Student: The target is a Mobiluncus dinitrogenase iron-molybdenum cofactor biosynthesis domain-containing protein: MDMKLDIRSRNVATGELMNAAEEAQWLRNQLAPHAPAPTQALVVAVNVDGTTVGGGLGRAREIAVASVTPDGKLSQWRVEGVGWDVWHDQGPHGSHHGRIVSFMRENQVSVVVSGHAGPPMVRTLLKLGILPVLGVGGDAQDAARSAAAEYREMLAQSAG

The starting nanobody, numbered sequentially: QVQLVESGGGLAKPGGSLRLSCVATGTIPSILAMGWYRQAPGKDRELVAEITSGGSTKYADSVKGRFTISRDDAKNAVYLQMSDLKSEDTAVYYCNIFTMRKIGILSIYAEYWGQGTRVTVSS

In silico complex, binder last:
């Protein structure tokens, strides 16, 4: 028996037990309604610490926002000071989530890259059709390009 | 399947200490973070403490300086050392792990929960 394909886990957003194929299909269903046309650039947000991928999204000091074309060209890299580390420490957690959501929506973000984000933030991002790419370190611009590629691969597998 | 087994709860006096343990067993995907949540009667479940695979920690404001989270990667275990316990710490405490696995280049995220262990702080 191939246990990798039969492993079931609770979906982080719905709590339903799913295998790998069901999880992938559920994720495609979350992303597809929000996806730009395949010929358009994707907007990627990266939690940054200088030139590298930062740690926890909820405590980010700065977020880089950039566009990545279908052929992987990164452009319009700009760094926004967000100060979420201050808001995380001082405000109600619910309004902190709202600040993060507002930033993502205002910038039309499709993909978010960070070293970490907790399950409640991941649930929120996925329900908004934003792909979280976590557990990532190293060069921030490389991570943005790789995350855009992951997004496009996810949607391409459902093309029928 | 993944199973989380919690232990170490019980009754404590104010100012006392308890140590919660949680061990993950089975076929476990890559762990991004392990943590403890709690739910008091009539309240929503809230994060108490979280520790990432890289060792970074996060605590609820109400427990900072009193609780310490730690992990043992060899055992896939997470611990919560609770000190200077207060009546408001009374709750059911749940172990949580947050995982990721790759299917090709795609990342699939999931979380797993323990059954809960009761902590009661009363004089």
């Amino acid at each position: 028996m191939d246990m990798k394909l039969d492993i079931r886990s609770r979906n982080v957003a719905t709590g339903e037990l799913m295998n790998a194929a069901e999880e992938a299909q559920w994720l495609r269903n979350q992303l597809a309604p929000h996806a730009p046309a395949p010929t358009q650039a994707l907007v990627v947000a990266v939690n940054v610490d200088g030139t590298t991928v930062g740690g926890g999204l909820g405590r980010a000091r700065e977020i880089a926002v950039a566009s990545v074309t279908p052929d992987g060209k990164l452009s319009q890299w700009r760094v926004e000071g967000v100060g979420w580390d201050v808001w995380h420490d001082q405000g109600p957690h619910g309004s902190h989530h709202g600040r993060i959501v507002s930033f993502m929506r205002e910038n039309q973000v499709s993909v978010v890259v960070s070293g970490h984000a907790g399950p409640p933030m991941v649930r929120t991002l996925l329900k908004l059709g934003i792909l979280p790419v976590l557990g990532v370190g190293g060069d921030a611009q490389d991570a943005a390009r790789s995350a855009a590629a992951e997004y496009r691969e996810m949607l391409a597998q459902s093309a029928g | 399947q993944v199973q989380l087994v919690e232990s170490g709860g019980g009754l404590a006096k104010p100012g006392g200490s308890l140590r919660l343990s949680c061990v993950a067993t089975g076929t476990i995907p890559s762990i991004l973070a392990m943590g403890w949540y709690r739910q008091a009667p009539g309240k929503d479940r809230e994060l108490v403490a979280e520790i990432t695979s890289g060792g970074s920690t996060k605590y609820a404001d109400s427990v900072k300086g009193r609780f310490t989270i730690s992990r043992d990667d060899a055992k896939n275990a997470v611990y919560l050392q609770m000190s200077d316990l207060k009546s408001e710490d009374t709750a059911v405490y749940y172990c949580n792990i947050f995982t990721m696995r790759k299917i090709g280049i795609l990342s699939i995220y999931a979380e797993y929960w323990g059954q809960g262990t009761r902590v009661t702080v009363s004089s």

Tutor: Every structure and binding effect here comes from computation rather than experiment.

Student: Does L32→I + I108→H make this nanobody a better binder?

Tutor: No, a far worse one, as predicted. In CDR1, I32 keeps leucine's contact with target L134 and adds H116. In CDR3, H108 still meets target E23 and adds A20. But the pose shifts, and binder F98 loses target H116 and L134. Neither substitution can be blamed individually.

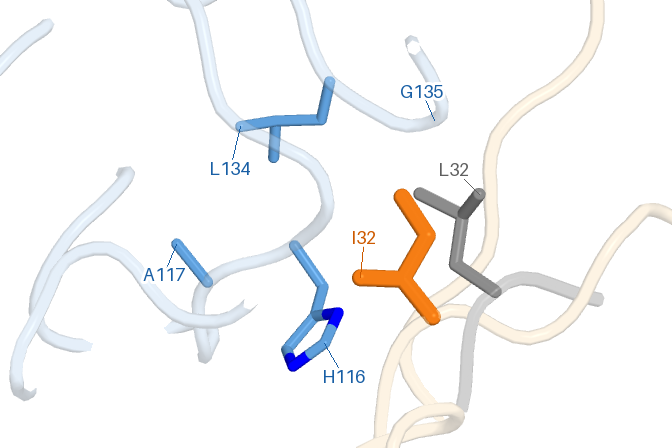
L32→I near target H116, A117, L134 and G135, with the old side chain gray, the new orange and the target blue. The close-ups each come from a single predicted structure, whose polar contacts are dashed; the discussion ignores those that don't recur across predictions.

Student: In what direction, if any, would A110→L move binding?

Tutor: Sharply downward, in the prediction. This CDR3 alanine only grazes target S9 and R10. Leucine presses against target S9 and E23, while binder F98 loses target H116 and L134 and binder R101 loses its hydrogen bond. The bulk probably disturbs the loop.

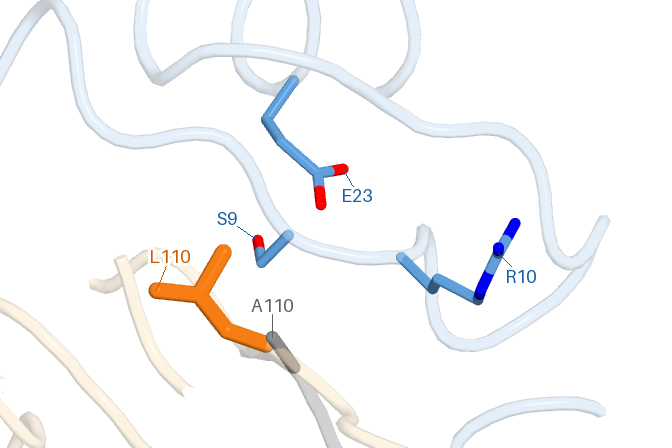
A110→L beside target S9, R10 and E23.

Student: Describe the binding consequence of Y109→A.

Tutor: Decline, and a large predicted one. This CDR3 tyrosine lies against target P132 and L134 and hydrogen-bonds to their backbone. Alanine lacks both ring and hydroxyl, and the variant cannot be placed reliably, suggesting a lost anchor.

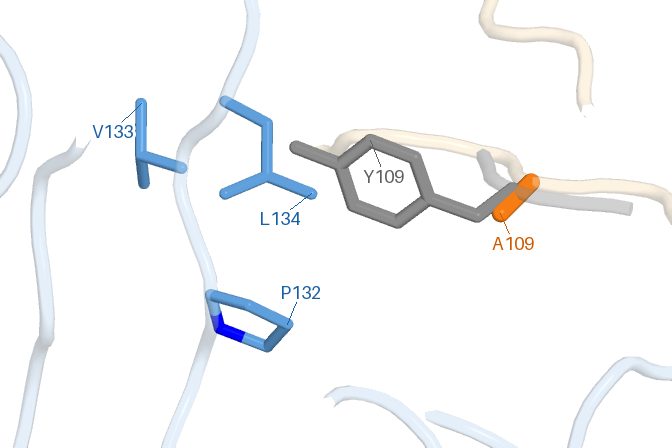
Y109→A overlaid on the earlier pose, with target P132, V133 and L134.

Student: If we make R101→L, do we lose affinity?

Tutor: No, predicted affinity is about the same. In CDR3, leucine keeps arginine's packing against target I7 but gives up the hydrogen bond to its backbone and the contact with target A20. That bond appears dispensable. The starting design remains the current lead.

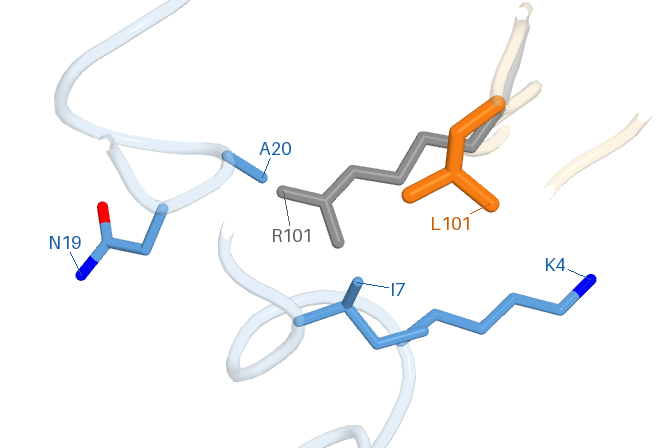
R101→L among target K4, I7, N19 and A20.

Student: Would swapping the current lead for the I108→V variant improve our hit?

Tutor: No, it's a predicted setback. The shorter side chain meets target L27 instead of E23, and the pose shifts. Binder L106 loses target E153, and binder S107 loses a hydrogen bond to target E150. Isoleucine may help seat this stretch.

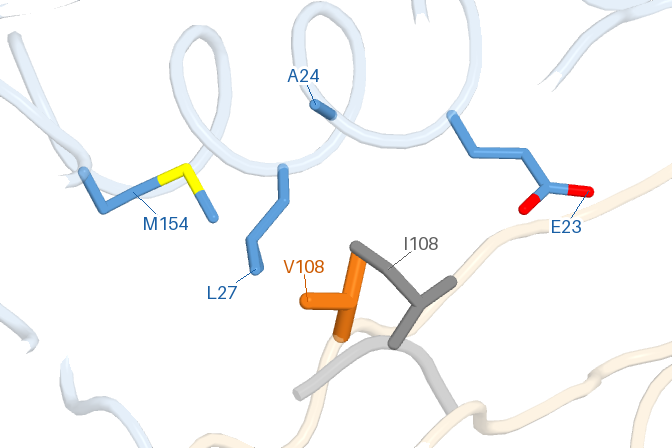
I108→V with target E23, A24, L27 and M154.

Student: True or false: E111→Y weakens binding.

Tutor: True, modelled binding becomes much weaker. This CDR3 glutamate rests on target P119 and forms a salt bridge with target R123. With tyrosine, no dependable pose emerges, plausibly because a bulky, neutral ring cannot replace that charge pairing.

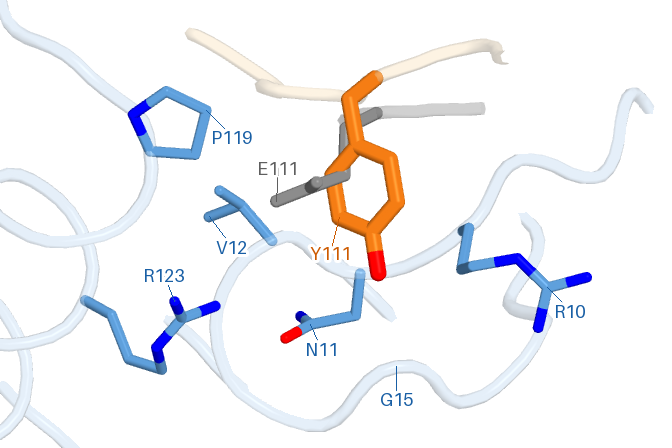
E111→Y near target R10, V12, P119 and R123.

Student: Does E50→R + I108→Y make a better binder?

Tutor: No, the prediction is far worse. E50, in CDR2, hydrogen-bonds to target H116, and binder I108 touches target E23. This round reverses a charge and adds bulk, and without a trustworthy pose their effects cannot be separated.

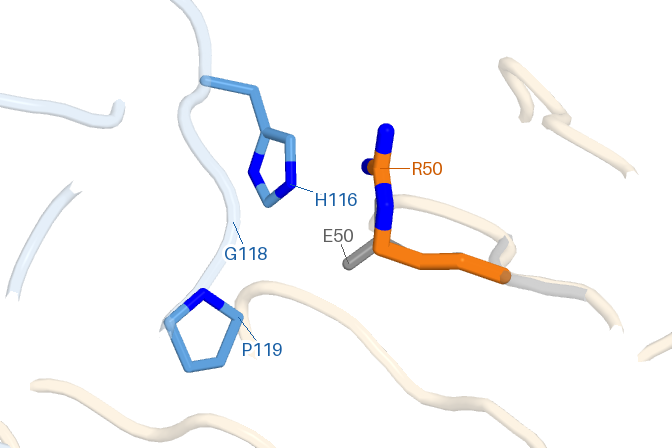
E50→R overlaid on the earlier pose, with target H116, G118 and P119.

Student: Which way, if any, would S30→R + T52→Y move binding?

Tutor: Upward, by the prediction, making this the current lead. In CDR1, S30 has no steady contact, whereas the longer arginine reaches target G135 and hydrogen-bonds to its backbone. In CDR2, tyrosine meets target H116 as threonine does, but offers a broader surface. Either substitution, or both, could be responsible.

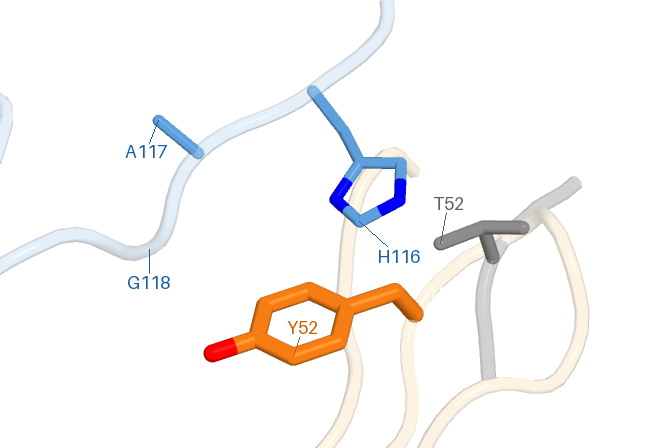
T52→Y beside target H116, A117 and G118.

Student: What does Y52→F bring?

Tutor: Improvement in predicted binding, so it becomes the current lead. Tyrosine contacts only target H116, while phenylalanine also covers A117 and G118. Dropping the hydroxyl probably lets the ring settle against these small loop residues.

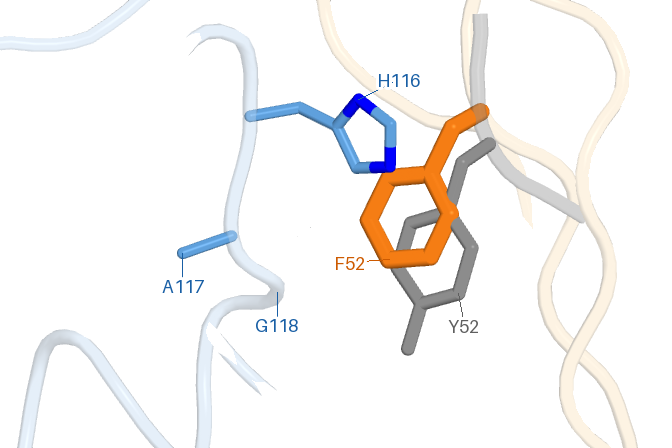
Y52→F beside target H116, A117 and G118.

Student: If we make K58→E + Y109→F, do we lose affinity?

Tutor: Yes, predicted affinity falls. K58, in CDR2, only brushes target H88, while glutamate hydrogen-bonds to it and forms a salt bridge with target R59. Binder F109 keeps target P132 and L134 and adds V12, but loses the hydrogen bonding to the backbone. Binder F98 also loses target L134. The missing hydroxyl may outweigh the new polar contacts, though this round doesn't isolate it.

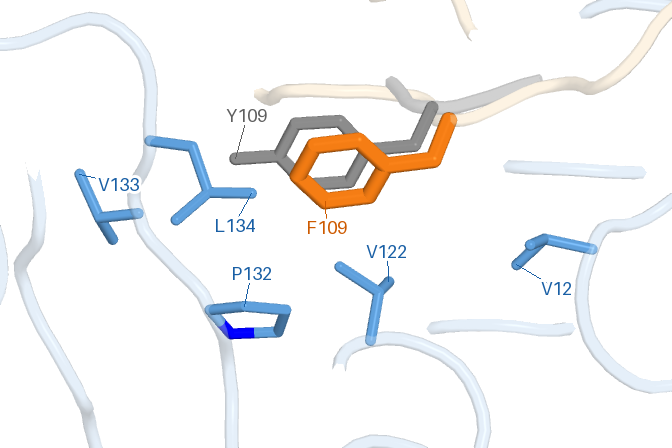
Y109→F among target V12, V122, P132, V133 and L134.

Student: Would replacing the current lead with the A110→G variant improve our hit?

Tutor: Yes, it's a predicted improvement, and it carries forward. Like alanine, glycine only skims target S9 and R10, but binder Y112 now reaches target I7. Given leucine's result, minimal bulk or extra backbone freedom may help CDR3 fit.

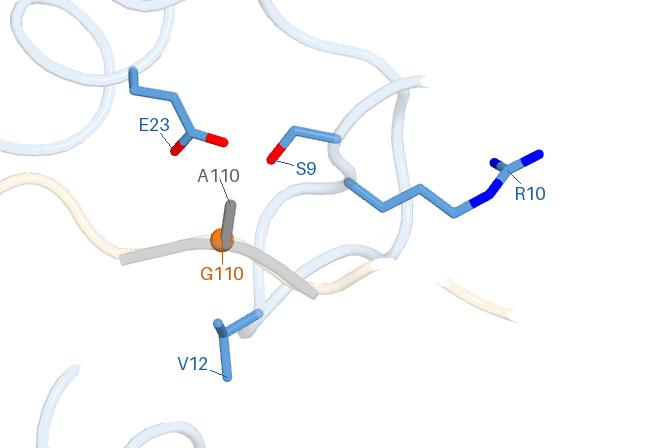
A110→G near target S9, R10, V12 and E23.

Student: True or false: L106→K makes a weaker binder.

Tutor: True, it is expected to be much weaker. This CDR3 leucine lies against E153 and M154 on a target helix. Lysine touches target E150 and forms a salt bridge with E153, but leaves M154, and the pose changes. Hydrophobic packing seems to matter more here than charge pairing.

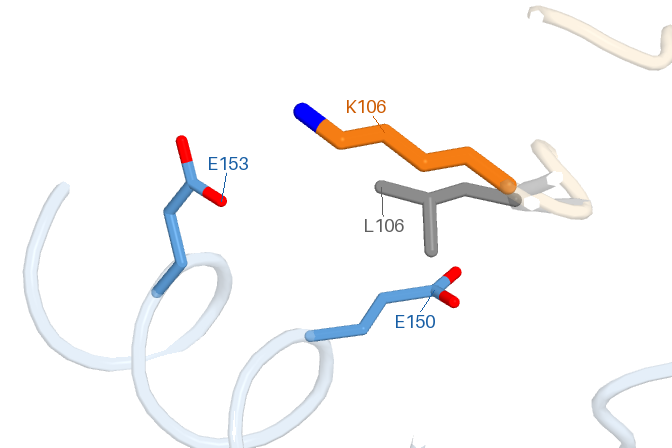
L106→K with target E150 and E153, the old binder overlaid on the new pose.

Student: Does Y59→H + S107→Y give a better binder?

Tutor: No, a far worse one in the prediction, with no reliable pose. Y59, in CDR2, has no consistent target contact, while S107, in CDR3, hydrogen-bonds to target E150 through both backbone and side chain. Replacing that small serine is the likelier cause, but an indirect effect of binder H59 remains possible.

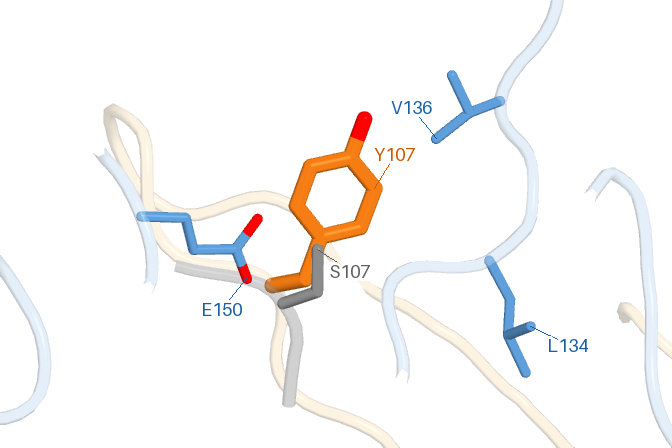
S107→Y overlaid on the earlier pose, with target L134, V136 and E150.

Student: In what direction, if any, would F52→S move binding?

Tutor: Steeply downward, as modelled. Phenylalanine spans target H116, A117 and G118, and with serine no convincing pose remains. A small polar group presumably cannot cover that patch.

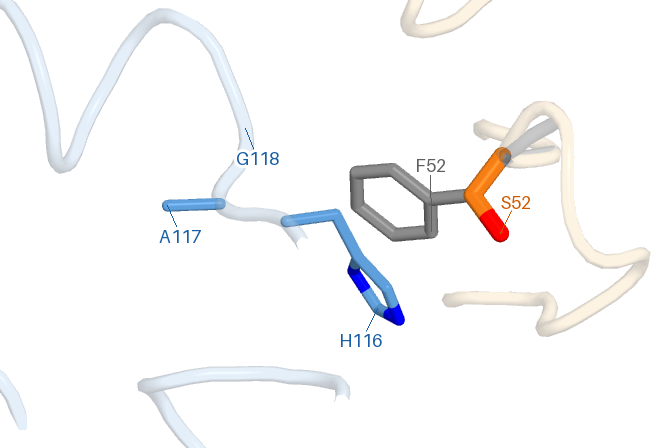
F52→S overlaid on the earlier pose, with target H116, A117 and G118.

Student: Sum up the binding consequence of Y112→N.

Tutor: Decline, predicted to be large. This CDR3 tyrosine lies along target I7, R8 and S9. In a different pose, asparagine touches target L17 and hydrogen-bonds to E23 and the M18 backbone. Those bonds apparently cannot make up for the ring's packing.

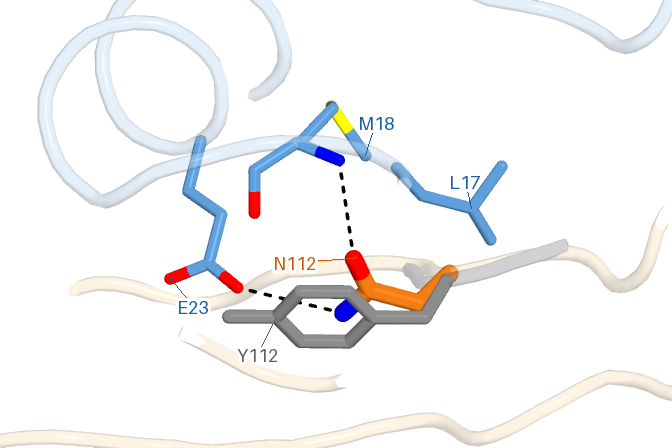
Y112→N with target L17, M18 and E23, the old binder overlaid on the new pose.

Student: Which design is best overall?

Tutor: The one carrying S30→R + T52→F + A110→G, predicted to bind far better than the start, with a confidently modelled interface: QVQLVESGGGLAKPGGSLRLSCVATGTIPRILAMGWYRQAPGKDRELVAEIFSGGSTKYADSVKGRFTISRDDAKNAVYLQMSDLKSEDTAVYYCNIFTMRKIGILSIYGEYWGQGTRVTVSS

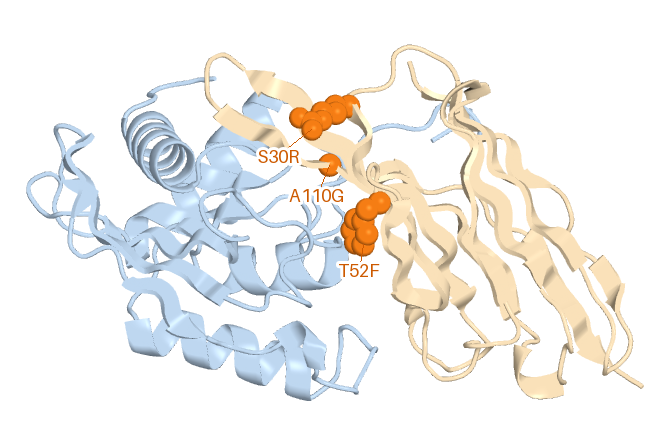
The final complex, with the target pale blue, the binder pale orange and side chains that differ from the start as orange spheres.

Student: What does this target want from a binder?

Tutor: The predictions favor an interface carried mainly by CDR3: tyrosine at 109 for target P132 and L134, glutamate at 111 for target R123, and tyrosine at 112 along target I7 to S9. They favor leucine at 106 against target E153 and M154, isoleucine at 108 against target E23 and A24, glycine at 110, and probably serine at 107 for target E150. Binder F98 covers a hydrophobic patch, though no round varies it.

Outside CDR3, they favor phenylalanine at 52 over target H116 to G118, and possibly arginine at 30 for target G135. They disfavor bulk at binder position 110, small replacements for the rings at 52, 109 and 112, and trading established packing for new polar contacts in a different pose.